The target is an actinomycete transcriptional regulator with an XRE-family helix-turn-helix domain: MEMELAGQVGRRLRELRAERGWSLSELARRSAIGKGTLSELEGGRRNPTLETLYALTTALGVPLSTVLTPAAARAGISGGAVDAVLVERFEDAAAVTEVYRVRIRAGTSQESAAHAPGTEEHLLVLGGTARAGAASDPQEVGPGGHGAWPADVPHLYSAPDGDVEAVLTVRYPSPQA

The starting design is a minibinder of 78 residues: MDEEEIKELKERIRRAIERIKEIGKRYPDFDEQIVAVYFRVLEELAEQLGENGEEIYELIYDAKKSFAEEFKRRRRRR

Computed backbone of the complex, before any changes:
Amino acid sequence: MEMELAGQVGRRLRELRAERGWSLSELARRSAIGKGTLSELEGGRRNPTLETLYALTTALGVPLSTVLTPAAARAGISGGAVDAVLVERFEDAAAVTEVYRVRIRAGTSQESAAHAPGTEEHLLVLGGTARAGAASDPQEVGPGGHGAWPADVPHLYSAPDGDVEAVLTVRYPSPQA
Amino acid sequence: MDEEEIKELKERIRRAIERIKEIGKRYPDFDEQIVAVYFRVLEELAEQLGENGEEIYELIYDAKKSFAEEFKRRRRRR
């Protein structure tokens, strides 16, 4: 991600934190992200990883796409194993749904902490074979295959046998009383 | 792209088309808009076939049309 785009994401994070009246230390505590790392992210001095943005947006109670400008969404974001580009975002009374084109890099693995309660993920594999899903029960998903798992538990993405090309859908149910 | 690569890519796309139909039936939350994005991604993948992709584009078109009719049926009250 270009540093100008990282700066835009960082400013959005700061705005969301400020709206909640939270100090930098409070968001760091809620997200389990180091205070120094968070300071650098908000100041545009560090490129965010996918894992870090999920931790922050989950603590802030918003979907990941909330902090992506259109340019940042098109440029994509990377984690330890996954490169993700937002394709489309939908919102209705029941949920926010995000659809990403993803690549899981060969021989890598990435673990994600639980997202907000009720969040689900679907992975449609277009090429390669992924090992992905709830960390306690990962699924093997080959070409033309589909996996679905609760994403409000720890979950992982891996590509043990070569690059994986896939579509990842993340569905965040709306908070309802 | 050689003949074997073309054949395998076509087969991957065919399997993905059938899987998208299954997802749309199995998961009520996967409405017409979400499924349309999935088909758009398949169309982009099919671009690698170049001139060899005509049959695949027709399959995607037919699948999109079939799903749109199914979704209209779901909206009707019974």

The site is a face of the target's beta strands, where nonpolar side chains such as Phe90, Val99, Leu124, Leu126 and Val167 lie among histidines and charged residues. The binder covers it with two helices and the loop between them. Nothing here has been tested at the bench: the structures and all effects on binding are computed. The baseline is always the best design so far, and each variant is built on it.

We begin with the binder's isoleucine 23 to leucine and glutamine 33 to glycine. Following these changes, the target is predicted to be bound better than by the starting design. On the first helix, Leu23 rests against the target's His146, as isoleucine did. On the second, Gly33 gives up most of glutamine's contact with the target's Phe90. Elsewhere, the binder's Asp31 is no longer near the target's Asp92, which may relieve some repulsion. We cannot divide the credit, and both changes enter the baseline.

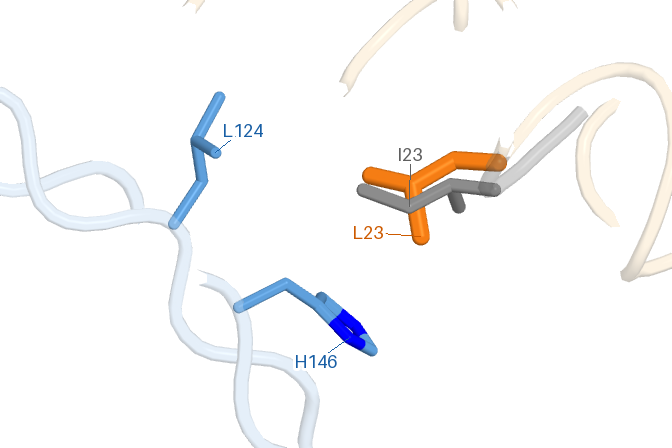
Isoleucine 23 to leucine beside Leu124 and His146, with the old side chain gray, the new one orange and the target's residues blue. The close-ups each come from a single predicted structure, whose polar contacts are dashed; a bond that most other predictions lack is treated as absent in the text.

Next come arginine 15 to leucine and glutamate 44 to tyrosine. These changes in the binder greatly weaken predicted binding, and the variant cannot be placed reliably. Arg15 only grazes the target's Pro143 and Gly144, whereas Glu44 forms a salt bridge with its Arg101. Tyrosine cannot supply that charge, a plausible cause of the loss.

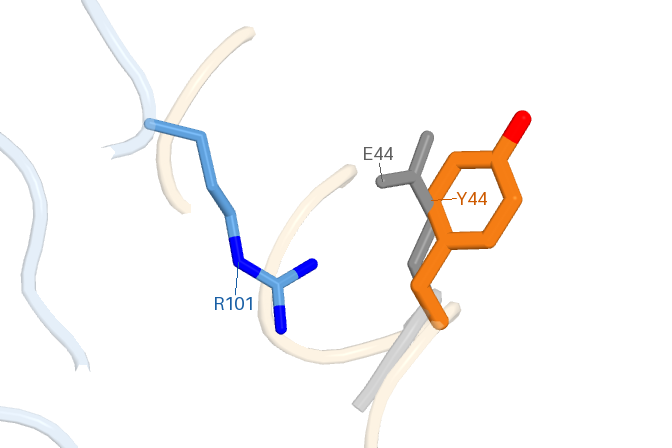
Glutamate 44 to tyrosine near the target's Arg101, with the variant laid onto the earlier design's pose.

Predicted binding after leucine 23 to glutamine and arginine 40 to lysine is much weaker, again with no dependable pose. Glutamine puts a polar amide where leucine meets the target's His146 ring. Lysine keeps the positive charge that pairs with the target's Glu88, but is shorter than arginine and has fewer ways to hydrogen bond. Either could be responsible.

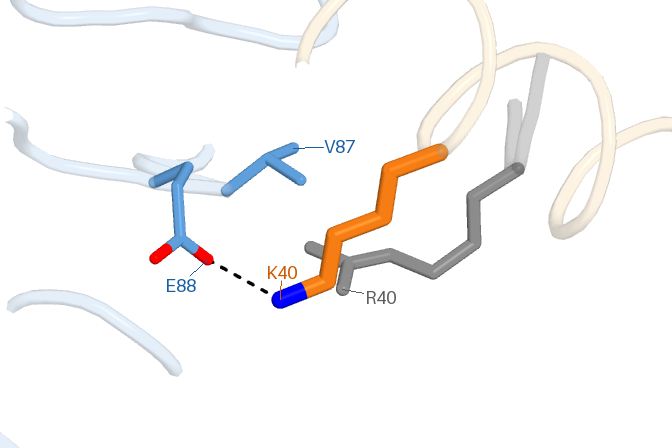
Arginine 40 to lysine beside the target's Val87 and Glu88.

With arginine 12 to glutamate and alanine 16 to valine in place, the target is expected to be engaged less well than by the baseline. Val16 reaches the target's Leu126, which alanine hardly does. But Glu12 loses arginine's contact with the target's Gly127 and only brushes Leu126. An acid may be a poor match for this patch of nonpolar side chains and backbone.

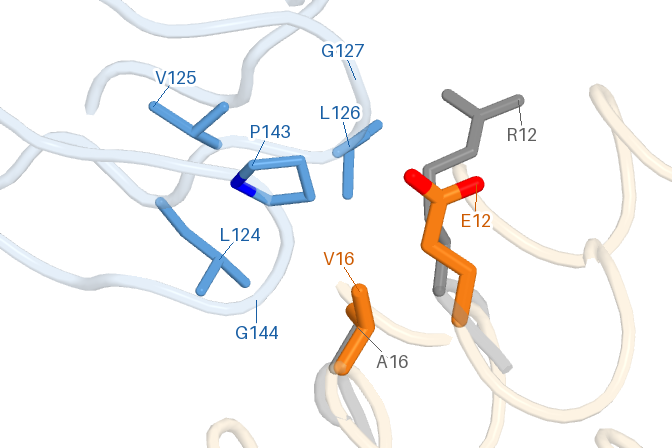
Alanine 16 to valine and arginine 12 to glutamate near the target's Leu126, Gly127, Pro143 and Gly144.

Following leucine 23 to valine and tyrosine 38 to threonine, modelled binding is far worse. Val23 still meets the target's His146. Tyr38, on the second helix, lies across the target's Val99, Leu124 and Val167 and hydrogen bonds to Thr169, while threonine scarcely reaches Leu124 and Val167. The likely cost is a gap in the middle of the interface.

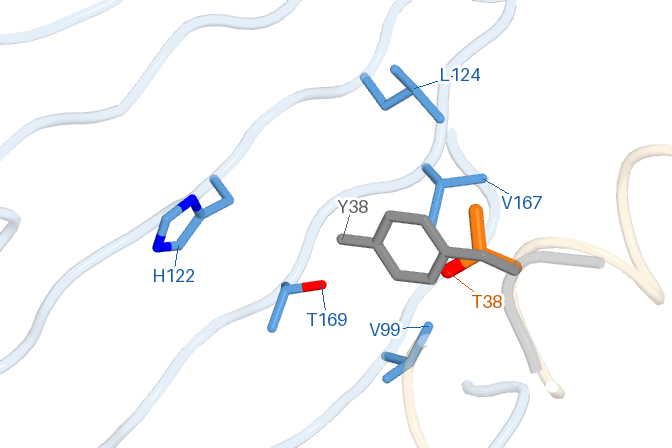
Tyrosine 38 to threonine among the target's Val99, Leu124, Val167 and Thr169.

Now take isoleucine 20 to leucine and valine 41 to leucine, which weaken predicted binding. Leu20 slips away from the target's Leu124. Leu41 keeps the target's Val167 but loses Arg101, and the binder's Tyr38 comes off Val99. The first helix gains contacts around the target's Pro143, apparently too little to compensate. Both changes stay nonpolar, so shape seems to be the issue.

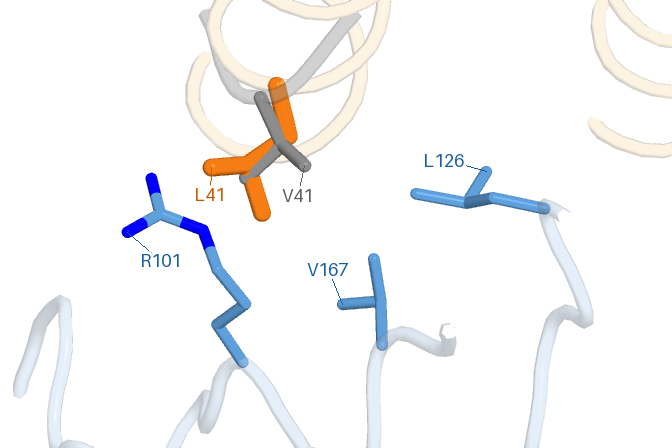
Valine 41 to leucine near the target's Arg101, Leu126 and Val167.

Binding after isoleucine 34 to leucine and tyrosine 38 to serine is computed to be much weaker, and no trustworthy pose emerges. In the baseline, Ile34 sits against the target's Phe90 and Thr97. Leucine may fit there differently, but serine echoes the threonine we saw at 38: a small polar side chain probably leaves the target's Leu124 and Val167 uncovered.

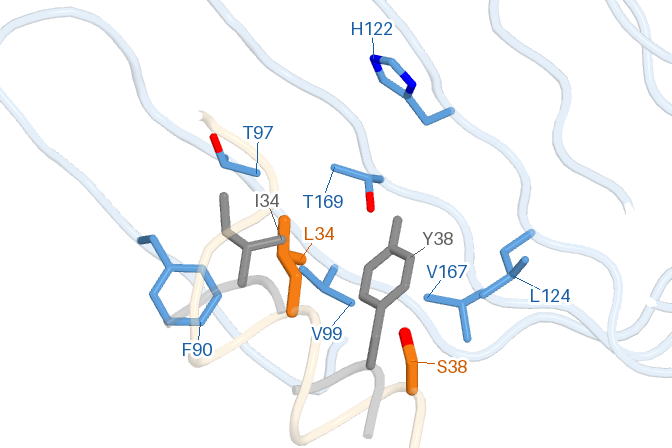
Isoleucine 34 to leucine and tyrosine 38 to serine facing the target's Phe90, Thr97, Leu124 and Val167.

With arginine 19 to methionine and glutamine 48 to arginine, the target is predicted to be engaged better than by the baseline. Met19 gives up a hydrogen bond to the target's Gly144 backbone but still lies on Leu124 and His146, now without bringing a charge. Gln48 has no lasting contact, whereas Arg48 forms a salt bridge with the target's Glu165, despite the like charge of Arg101 nearby. Either change may help, and we carry both forward.

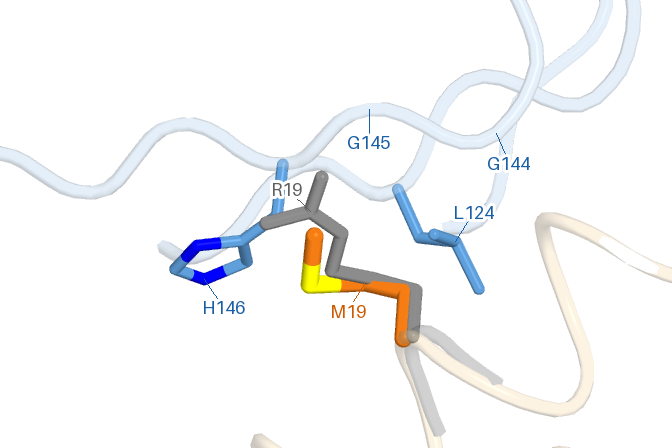
Arginine 19 to methionine beside the target's Leu124, Gly144 and His146.

Following arginine 12 to threonine and isoleucine 34 to valine, the target should be bound about as well as before, according to the prediction. Thr12 loses a hydrogen bond to the target's Leu126 backbone but nestles against Leu126 and Pro143, and the binder's Arg15 now bonds to the Pro143 backbone. Val34 keeps the target's Phe90 and trades Thr97 for Thr169, while the binder's Met19 and Ile20 leave Leu124. Gains and losses seem to cancel, and the baseline stands.

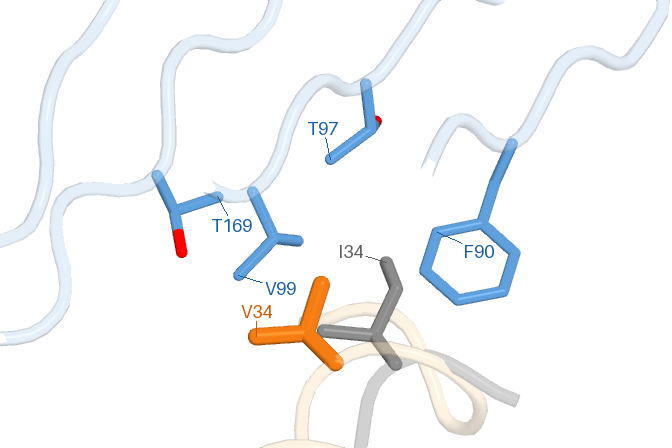
Isoleucine 34 to valine near the target's Phe90, Thr97 and Thr169.

Tyrosine 27 to histidine and valine 41 to aspartate sharply weaken predicted binding, leaving the pose uncertain. Tyr27, in the binder's loop, leans on the target's His122 and His146, and histidine offers a smaller, more polar ring. Aspartate might seem a partner for the target's Arg101, but it would also press a charge against Val167, and shedding water there is probably costly.

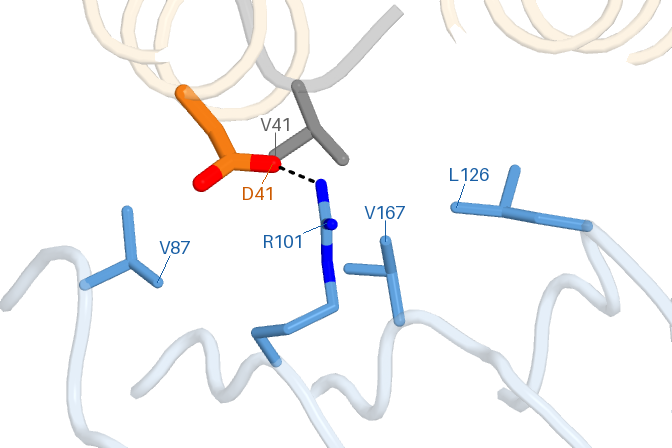
Valine 41 to aspartate near the target's Arg101, Leu126 and Val167.

Expected binding after arginine 12 to glutamate and isoleucine 34 to phenylalanine is far weaker. Glu12 loses the backbone hydrogen bond and makes only glancing contact with the target's Leu126 and Gly127. Phe34 adds the target's Val99 and Thr169 to Phe90 and Thr97, so touching more need not mean fitting better. The ring may crowd the site, though glutamate also appeared in an earlier setback.

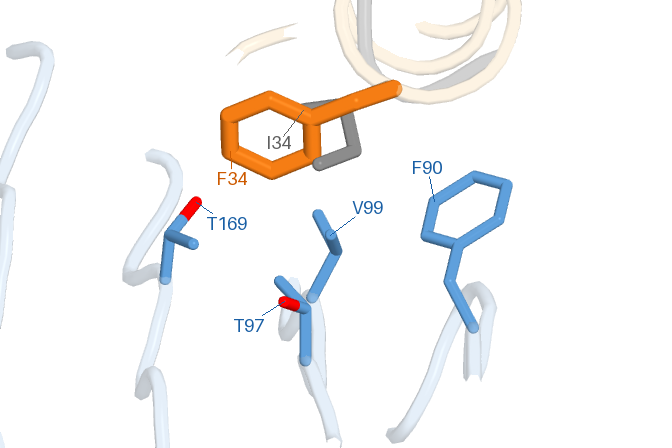
Phenylalanine replacing isoleucine 34 among the target's Phe90, Thr97, Val99 and Thr169.

With arginine 12 to tryptophan and alanine 16 to glutamate, the target is engaged far less well in the model, and the binder finds no convincing position. Ala16 sits just off the target's Leu126 and Gly144, so glutamate would bring a charge into a close, largely nonpolar space. A rigid indole at 12 may also be hard to accommodate.

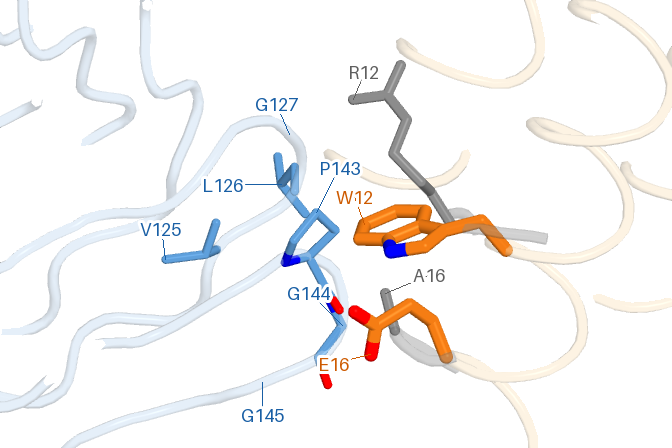
Arginine 12 to tryptophan and alanine 16 to glutamate near the target's Leu126, Gly127, Pro143 and Gly144.

Following arginine 15 to lysine and tyrosine 38 to leucine, predicted binding is about level with the baseline, which we keep. Lys15 skims the target's Pro143 and Gly144, as arginine does. Leu38 loses Val99 and the hydrogen bond to Thr169, yet still covers the target's Leu124 and Val167. Set beside threonine and serine, this suggests that nonpolar bulk matters more here than the hydroxyl.

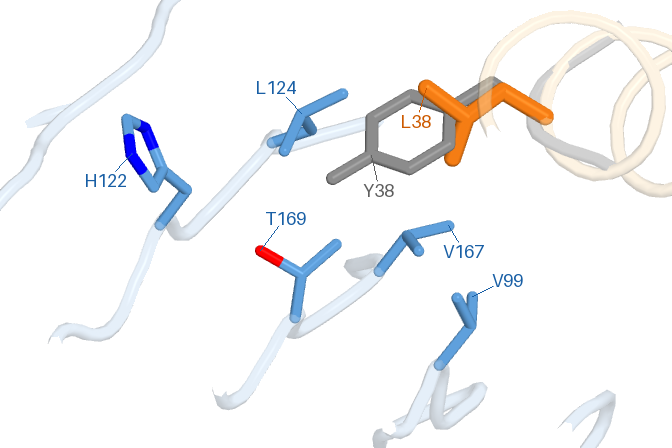
Tyrosine 38 to leucine among the target's Val99, Leu124, Val167 and Thr169.

Arginine 15 to lysine, paired this time with valine 37 to leucine, greatly weakens computed binding. Lys15 rests on the target's Gly144, and since we just saw it tolerated, suspicion falls on Leu37. Valine fits among the target's Val87, Glu88, Phe90 and Val99, and leucine loses only Val87. That alone hardly explains the drop, though the longer side chain may hold the helix off the sheet.

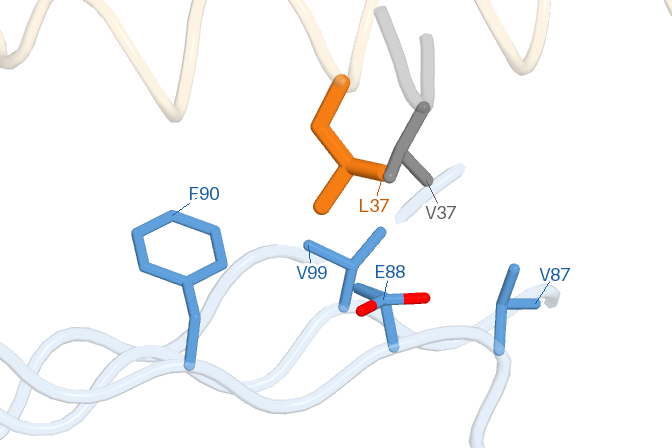
Valine 37 to leucine against the target's Val87, Glu88, Phe90 and Val99.

Binding after arginine 12 to threonine and aspartate 29 to tryptophan is predicted to be stronger. Thr12 again settles on the target's Leu126 and Pro143, with the binder's Arg15 bonding to the backbone. In the loop, Asp29 has a salt bridge with the target's Arg171 but also sits near its Glu120. Trp29 gives up both the attraction and the repulsion, and spreads across His122, Thr169 and Arg171. Threonine was part of a neutral pair earlier, which points toward tryptophan without isolating it. Both join the baseline.

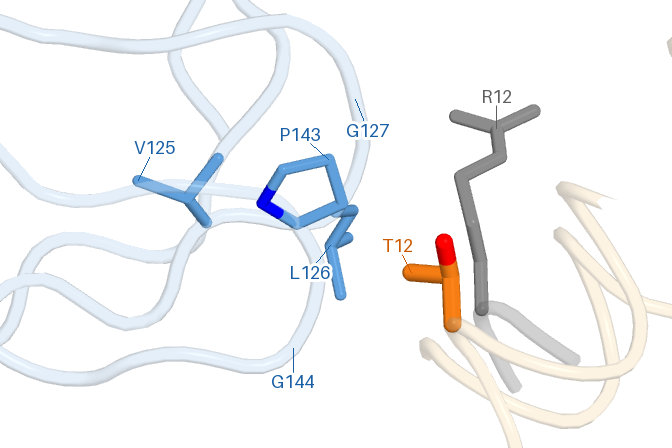
Arginine 12 to threonine near the target's Leu126, Gly127 and Pro143.

With isoleucine 20 to methionine and isoleucine 34 to proline, the target is expected to be engaged about as well as by the baseline. Ile20 is by now barely in reach of the target's Leu124, and Met20 makes no stable contact. Pro34 loses the target's Thr97 but keeps Phe90, and may be tolerated because it lies near the start of its helix. Neither change is kept.

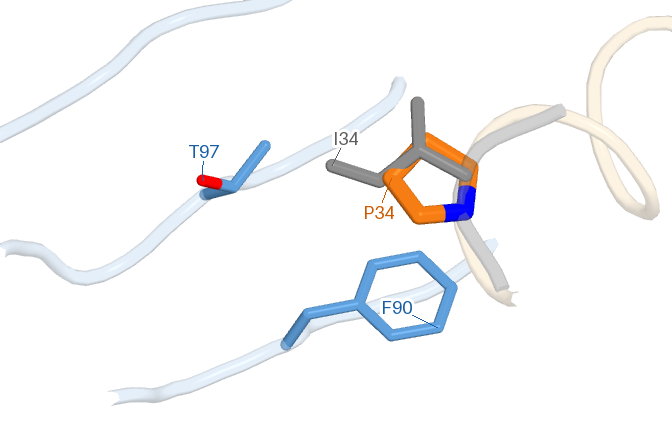
Isoleucine 34 to proline beside the target's Phe90 and Thr97.

The best design therefore carries Thr12, Met19, Leu23, Trp29, Gly33 and Arg48. It is predicted to bind far better than the start, with a confidently modelled interface: MDEEEIKELKETIRRAIEMIKELGKRYPWFDEGIVAVYFRVLEELAERLGENGEEIYELIYDAKKSFAEEFKRRRRRR

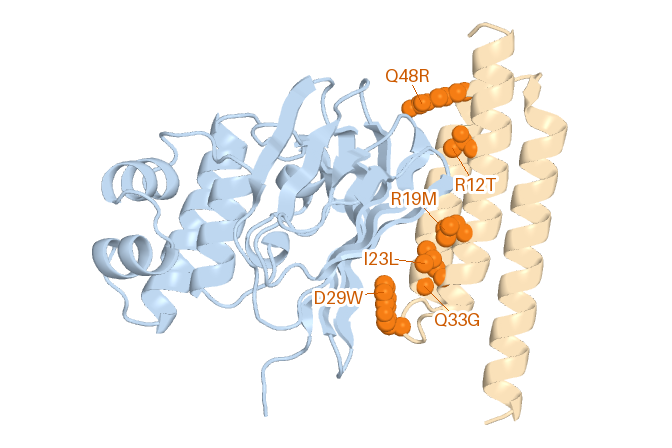
The final complex, with the target pale blue, the binder pale orange and side chains that differ from the start as orange spheres.

So what does this target want? Remembering that changes came in pairs, the predictions favor a closely fitted nonpolar core on the binder's second helix. That means valine at 37 and 41, tyrosine or leucine at 38 over the target's Leu124 and Val167, and a compact residue at 34 against Phe90. On the first helix they favor threonine at 12, with methionine at 19 and leucine at 23 over the target's His146. In the loop, they favor aromatic rings at 27 and 29, around the target's His122 and Arg171.

Charges are favored at the rim, where the binder's Arg40 and Arg48 meet the target's Glu88 and Glu165, and Glu44 seems worth keeping for Arg101. The predictions argue against acids at 12, 16 and 41, small polar residues at 38, and extra bulk at 34, 37 and 41.